Antibody Fv variants against Methanocella paludicola FAD synthase

The target is FAD synthase from Methanocella paludicola, possibly a single domain of the protein. Its binding site spans helices, strands and loops, and mixes hydrophobic side chains with charged ones.

Target sequence: MTRVVATGTFDILHPGHVLYLSEAGKLGDELYVIVARDSTIKHKRKPLVPENQRLFMVRALKCVDHAMLGSEDDMFKPIREIDPDIITIGFNQHWDEEALQRQLIERGLKAKVVRITKCDTAPYASSRHIREKIKESDC

Starting Fv: VH: QVQLVQSGAEVKKPGASVKVSCKASGYTYTGYYINWVRQAPGQGLEWMGEIFIKTGSTYYDEKFQGRVTMTRDTSISTAYMELSRLRSDDTAVYYCARYYERGEIYEEYWGQGTTVTVSS VL: DIQMTQSPSFLSASVGDRVTITCRASQSIINYLAWYQQKPEKAPKRLIYKASNLDSGVPSRFSGSGSGTEFTLTISSLQPEDFATYYCQQEMLPPYTFGQGTKLEIK

Backbone model:
């Protein structure tokens, strides 16, 4: 059984998120998704959508087998408990693949880092596109 | 056949802590949640929080902020709920409930309840 | 948090009556609602999940309906063993809150 872990904020769920998670799920038999907690997002603006709703939305995706909130103090804690074969990062995520792979090795974790390179060109496929559309509307 | 068996009744003084256990028998798969729900005498049901058994990931009701800790030991199929700094209004029956949803399977089982009495 | 409000809080009815209990959510919960029966000194027992699906082993006289913010539990022909307190619970967003309960007494 091949276990895949994906992580992210998943603030305003959009087709780019669905494509990313769908492609991640194809890499294995079970897809676990770790949704960032509001309390752990300190280096950028707080998400628009609260963590309980972000979690609900991710859980509702057919390609997701399990979704959970991340650890408040150790991002690798749920990863160790899952013991995945693959950890995915998105096309535009800021992770250095080699640095992340090294951190996993240093922690005795078997997971291989895989970047999902497929991206969606559909309208509103990113949080930035959605924010721009909202600014243009009377809403 | 799945059963959830909880630890026995407890009597505590204000300021103490209580740790209630909930053992799942007849089932070894860990991809499920345990919910903790309490009921004060003559009162309704109050949801406290949940734990995903495989990872230990938790979500707590804010009302128990800083006082509740939910853990598990998958080697003995047991979940725990610890409530600290007890006060008299924590007197209640504490239930664990197993929730599992995958595909078209919607399973839910309840423990028998654990009475916790907090008296001065 | 999503507030769940049940009505009535107390209901008295005769064997054979049709009884209806309603539950209102403070915001839409789509169909993520469960109904529970609780008898004195017993754990709650789920009757209905996802608003309208009858749980295994629950008598067919029980039914659930509704979506969005308004939900109804119906007992089509009340039996003596239906004396209990009934709770709704929203299952969409944690904390997964319960209604305050409806105590059903049999005349």
């Amino acid at each position: 059984m091949t276990r895949v872990v994906a992580t992210g904020t998943f603030d305003i769920l959009h087709p780019g998120h669905v494509l990313y998670l769908s492609e991640a799920g194809k890499l294995g038999d079970e897809l676990y998704v770790i949704v960032a907690r509001d309390s752990t997002i300190k280096h950028k603006r707080k998400p628009l959508v609260p963590e309980n709703q972000r979690l609900f939305m991710v859980r509702a995706l057919k390609c997701v087998d399990h979704a959970m909130l991340g650890s408040e103090d150790d991002m690798f804690k749920p990863i160790r408990e899952i013991d995945p074969d693959i950890i995915t990062i998105g096309f535009n995520q800021h992770w250095d693949e080699e640095a992340l792979q090294r951190q996993l090795i240093e922690r005795g974790l078997k997971a291989k880092v895989v970047r999902i390179t497929k991206c969606d060109t559909a309208p509103y496929a990113s949080s930035r596109h959605i924010r721009e559309k909202i600014k243009e509307s009377d809403c | 056949q799945v059963q959830l068996v909880q630890s026995g009744a407890e009597v505590k003084k204000p300021g103490a802590s209580v740790k209630v256990s909930c053992k799942a028998s007849g089932y070894t798969y860990t991809g499920y949640y345990i919910n903790w729900v309490r009921q004060a005498p003559g009162q309704g049901l109050e949801w406290m929080g949940e734990i995903f058994i495989k990872t230990g990931s938790t979500y707590y009701d804010e009302k128990f902020q800083g006082r509740v800790t939910m853990t598990r030991d998958t080697s003995i199929s047991t979940a725990y709920m610890e409530l600290s700094r007890l006060r008299s209004d924590d007197t209640a029956v504490y239930y664990c409930a197993r929730y599992y949803e995958r595909g078209e399977i919607y399973e839910e089982y309840w423990g028998q309840g654990t009475t916790v009495t907090v008296s001065s | 948090d999503i507030q769940m409000t049940q009505s009535p809080s107390f209901l008295s009815a005769s064997v054979g009556d049709r009884v209806t209990i309603t539950c209102r959510a403070s915001q839409s919960i789509i169909n993520y609602l469960a109904w529970y029966q609780q008898k004195p000194e017993k754990a709650p027992k789920r009757l209905i999940y996802k608003a309208s699906n009858l749980d295994s082993g629950v008598p067919s006289r029980f039914s659930g309906s509704g979506s969005g913010t308004e939900f109804t539990l119906t007992i089509s022909s009340l039996q003596p063993e239906d004396f209990a307190t009934y709770y709704c619970q929203q299952e969409m967003l944690p904390p997964y809150t319960f209604g305050q309960g409806t105590k059903l007494e049999i005349k």

All structures and binding effects described here are computed, and none is measured. Binder residues carry H: for the heavy chain or L: for the light chain, while target residues have no prefix. Numbering is sequential along each chain, not by an antibody scheme.

In the starting design, CDR-H2 lies against Tyr32, His66, Met68 and Ile82, while the light chain covers Asn52, Gln53 and Phe56. H:Tyr33 and L:Tyr96 hydrogen-bond to Arg59. Each variant is built on and compared with the baseline, meaning the best design so far.

1. H:G31S changes a CDR-H1 glycine that only grazes His66. The predicted verdict is a roughly equivalent binder, and the baseline stays. The serine brushes Tyr32 and His66, probably too lightly to matter.

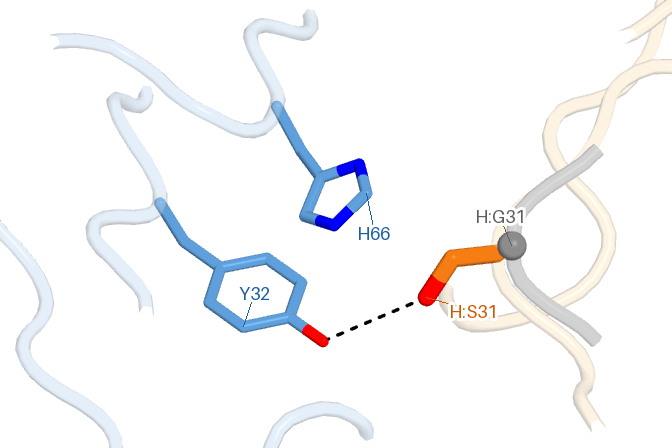
H:G31S is shown with the old residue in gray, the new side chain in orange, and target residues Tyr32 and His66 in blue. Here and below, any dashes link polar atoms that lie close in one sampled model; only those that persist from model to model count as bonds in the text.

2. H:T55V changes a CDR-H2 threonine resting against Met68, Glu81 and Ile82. Its predicted effect on binding is favorable, and it becomes the baseline. Valine keeps those contacts and adds Pro78. It has threonine's shape with a methyl in place of the hydroxyl, which likely suits this mostly nonpolar patch.

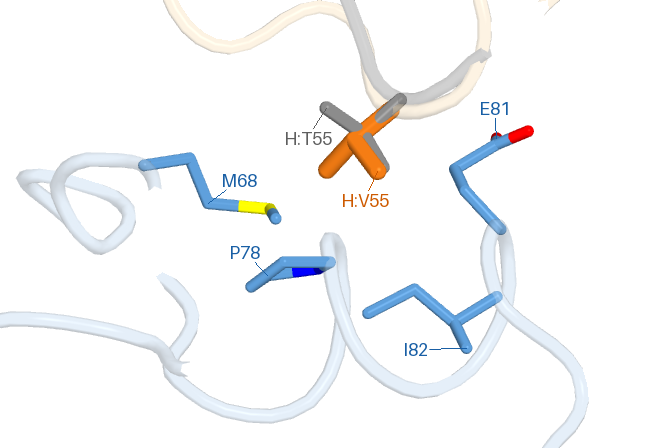
H:T55V is shown with target residues Met68, Pro78, Glu81 and Ile82.

3. H:G31Y/H:K54Y replaces the glycine near His66 and a CDR-H2 lysine that lies against Tyr32, close to the like charge of Arg3. The computed binding outlook is strongly negative, so both changes are dropped. The variant has no reliable bound arrangement from which to read contacts. Two added rings may crowd the surface around Tyr32, but neither can be blamed individually.

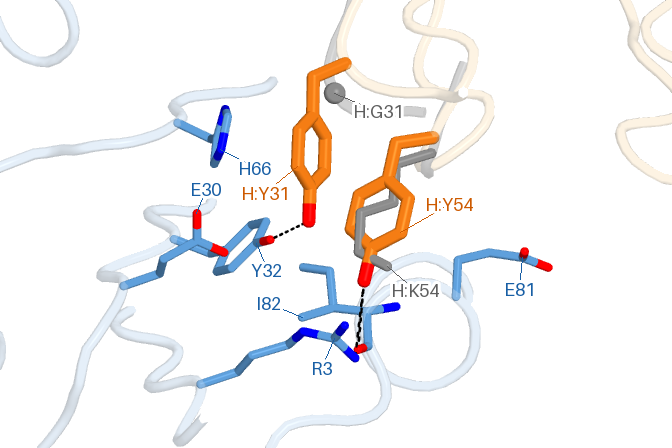
H:G31Y/H:K54Y is shown with target residues Arg3, Glu30, Tyr32, His66, Glu81 and Ile82.

4. H:K54L/L:P94F changes the same lysine and a CDR-L3 proline that contacts Asn52 and hydrogen-bonds to it through the backbone. The verdict is an improved binder in the prediction, and both changes enter the baseline. H:Leu54 still meets Tyr32, while L:Phe94 keeps both Asn52 interactions and reaches Leu55. H:Val55 loses contact with Glu81, and L:Leu93 with Asn52. The gain could reflect relief of repulsion near Arg3, nonpolar contact with Leu55, or both.

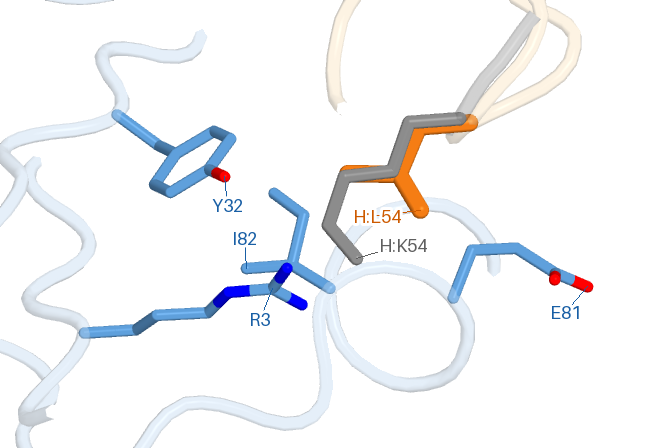
The H:K54L change is shown with target residues Arg3, Tyr32, Glu81 and Ile82.

5. H:V55R/L:F94S replaces the valine on Met68, Pro78 and Ile82 and the phenylalanine on Asn52 and Leu55. The modelled effect on binding is highly unfavorable, and the baseline stands. The Fv cannot be placed with confidence. Arginine would bring a long, charged side chain to a nonpolar patch, and serine would give up the ring that reaches Leu55. Either might explain the loss.

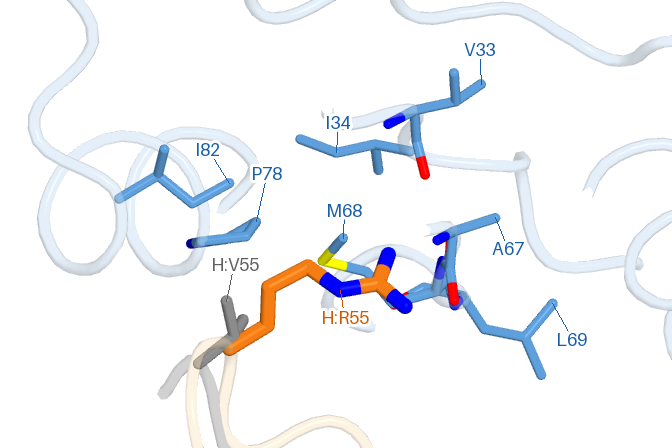
H:V55R, overlaid on the earlier design's pose, is shown with target residues including Met68, Leu69, Pro78 and Ile82.

6. H:Y59H changes a CDR-H2 tyrosine lying against Asn52 and Leu69. The predicted binding outlook is negative, so tyrosine stays. Histidine only skims Asn52, Leu55, Arg59 and Leu69. H:Ser57 loses its Met68 contact and its hydrogen bond to the Leu69 backbone, and L:Phe94 loses its backbone bond to Asn52. New contacts of H:Val55 with Glu81 and L:Ile30 with Phe56 apparently do not compensate. The smaller, more polar ring probably fills the space poorly and unsettles its neighbors.

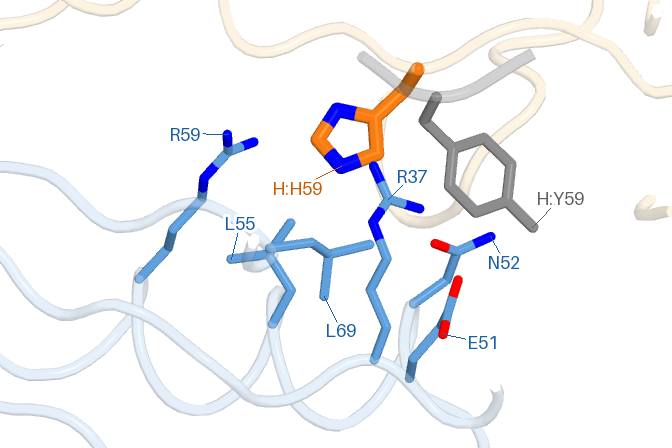
H:Y59H is shown with target residues Arg37, Glu51, Asn52, Leu55, Arg59 and Leu69.

7. H:T30D changes a CDR-H1 threonine that has no lasting contact with the target. The computed verdict is a binder of about equal standing, and the change is not kept. Aspartate makes no stable contact either, which may be why its charge is tolerated. H:Tyr29 gains a hydrogen bond to Glu30 and H:Phe52 gains contact with Tyr32, without evident benefit.

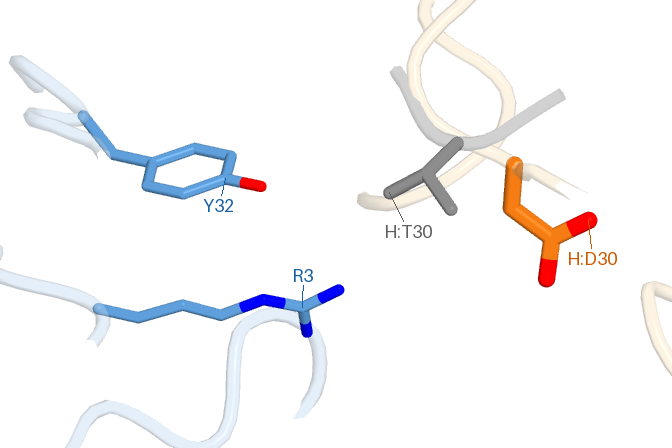
H:T30D is shown with target residues Arg3 and Tyr32.

8. H:E50Q changes a CDR-H2 glutamate that forms a salt bridge with Arg59 in the baseline. The predicted effect on binding is close to null, and glutamate stays. Glutamine hydrogen-bonds to the same arginine, suggesting that a neutral polar partner of similar length can stand in for the charged one.

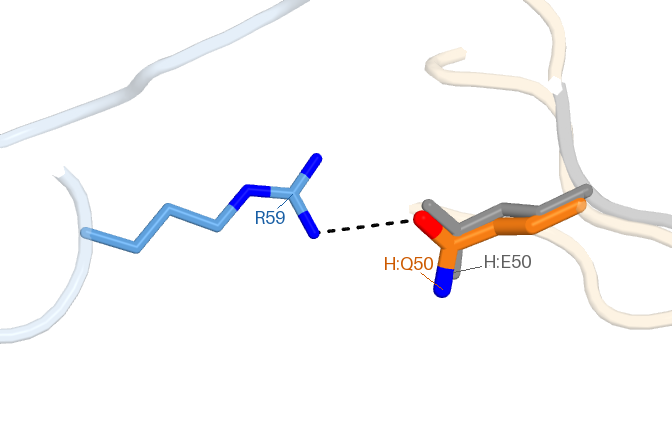
H:E50Q is shown with target residue Arg59.

9. L:Y96W changes a CDR-L3 tyrosine that by now only brushes Arg59. The modelled binding outlook is positive, and the change joins the baseline. Tryptophan itself holds no consistent contact with the target. Elsewhere, H:Phe52 gains contact with Tyr32 and H:Arg102 hydrogen-bonds to the Asp29 backbone, while L:Phe94 no longer packs against Asn52. The larger ring may adjust how the two chains present their loops, but its own contacts do not explain the gain.

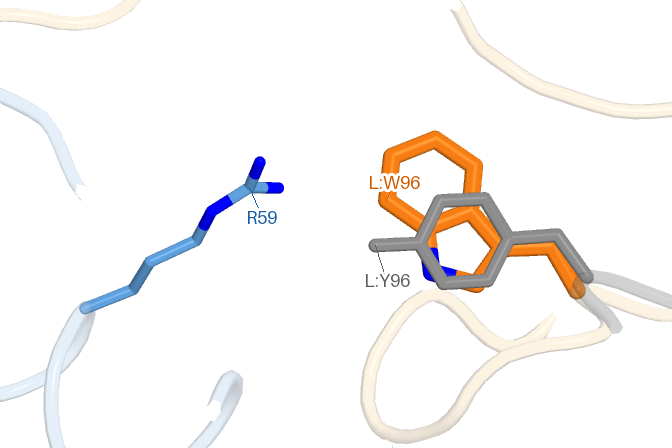
L:Y96W is shown with target residue Arg59.

10. H:E50R/L:L93E replaces the glutamate paired with Arg59 and a CDR-L3 leucine resting on Gln53 and Phe56. The predicted verdict is a severely impaired binder, and neither change is kept. No dependable model of the complex emerges. Arginine would face the like charge of Arg59, and glutamate would put a charge against the Phe56 ring. Both are plausible costs, and this variant does not separate them.

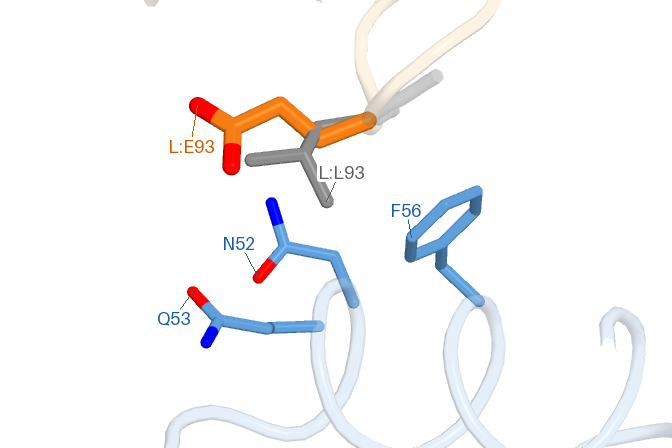
L:L93E, overlaid on the earlier design's pose, is shown with target residues Asn52, Gln53 and Phe56.

11. L:L93Y changes only that leucine on Gln53 and Phe56. Its computed effect on binding is unfavorable, so leucine stays. Tyrosine touches the same residues, leaving the loss without a clear cause. A rigid ring with a hydroxyl may simply fit less well than a compact aliphatic group.

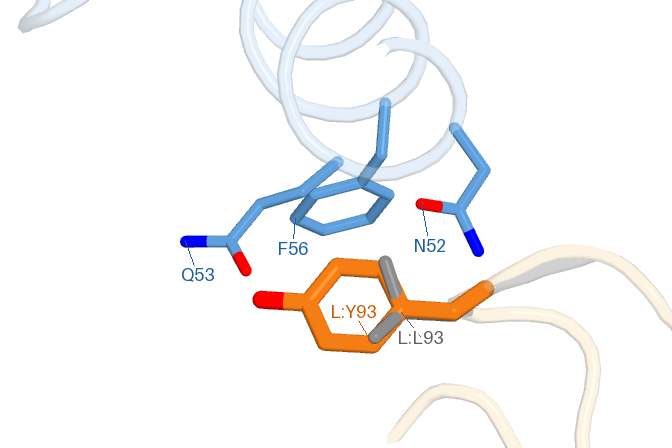
L:L93Y is shown with target residues Asn52, Gln53 and Phe56.

12. L:E91Q changes a CDR-L3 glutamate with no persistent target contact. The expected binding outlook is roughly neutral, and the baseline is unchanged. Glutamine also stays off the target, so the charge here probably matters little. L:Phe94 loses its Leu55 contact at no clear cost, which cautions against treating that contact as essential.

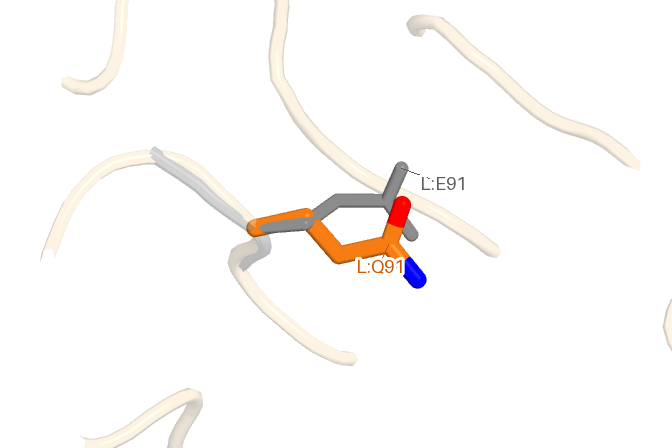
L:E91Q is shown with no target residue near enough to draw.

13. H:L54I replaces the leucine against Tyr32 with its isomer. The modelled verdict is an impaired binder, and leucine stays. Isoleucine keeps Tyr32 and adds Ile82, so the contacts alone do not account for the result. Branching next to the backbone may sit awkwardly in this part of the loop.

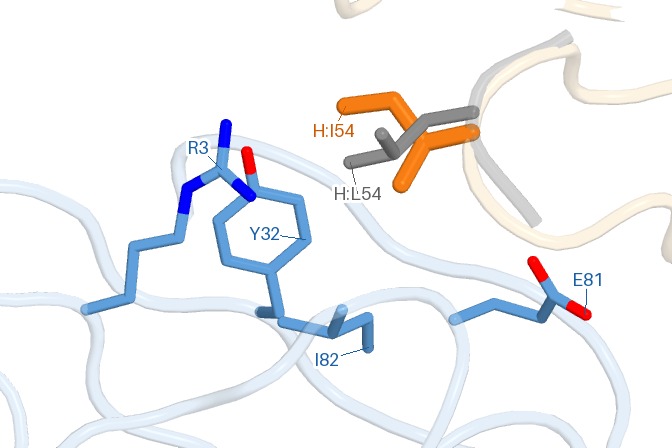
H:L54I is shown with target residues Arg3, Tyr32, Glu81 and Ile82.

14. H:L54F replaces the same leucine on Tyr32 with an aromatic residue. The predicted effect on binding is about null, and the baseline stands. Phenylalanine reaches Arg3, Tyr32 and Ile82, but H:Ser57 and H:Arg102 lose their hydrogen bonds to the backbones of Leu69 and Asp29, respectively. The wider packing and the lost bonds may cancel.

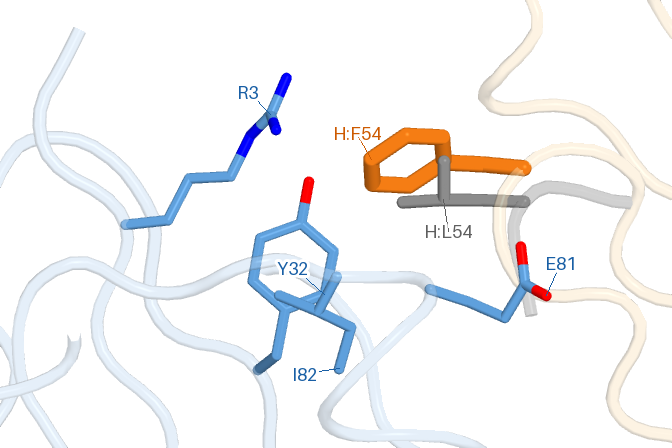
H:L54F is shown with target residues Arg3, Tyr32, Glu81 and Ile82.

The best design overall is H:K54L/H:T55V/L:P94F/L:Y96W, reached in variant 9. It is predicted to bind far better than the starting Fv, with moderate confidence in the modelled interface.

Final Fv: VH: QVQLVQSGAEVKKPGASVKVSCKASGYTYTGYYINWVRQAPGQGLEWMGEIFILVGSTYYDEKFQGRVTMTRDTSISTAYMELSRLRSDDTAVYYCARYYERGEIYEEYWGQGTTVTVSS VL: DIQMTQSPSFLSASVGDRVTITCRASQSIINYLAWYQQKPEKAPKRLIYKASNLDSGVPSRFSGSGSGTEFTLTISSLQPEDFATYYCQQEMLFPWTFGQGTKLEIK

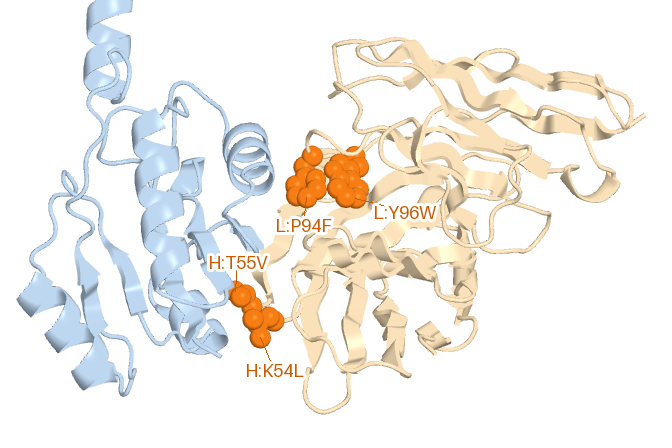
The whole final complex is shown with the target in pale blue, the binder in pale orange, and the side chains that differ from the start as orange spheres.

Against this target, the predictions favor a nonpolar tip on CDR-H2. H:Phe52 covers Tyr32, His66 and Met68, and the small H:Val55 meets Met68, Pro78 and Ile82. H:Leu54 rests on Tyr32, where phenylalanine does about as well and isoleucine does worse. H:Tyr59 is preferred to histidine against Asn52 and Leu69. On the light chain, L:Tyr32, L:Met92 and L:Leu93 gather around Phe56, with leucine preferred to tyrosine at the last of these. L:Trp96 appears to help indirectly, while L:Phe94 near Leu55 is supported only in combination with H:Leu54.

Polar contacts complete the modelled interface. Arg59 accepts either H:Glu50 or a glutamine there, H:Ser57 bonds to the Leu69 backbone, and the H:Thr58 backbone bonds to Arg37. H:Arg72 pairs with Glu81, and H:Arg102 with Glu30 and Asp65. Modest changes at H:Thr30, H:Gly31 and L:Glu91 offer little. The predictions most disfavor three combinations, each assessed only as a pair: tyrosines at H:31 and H:54, arginine at H:55 with serine at L:94, and arginine at H:50 with glutamate at L:93.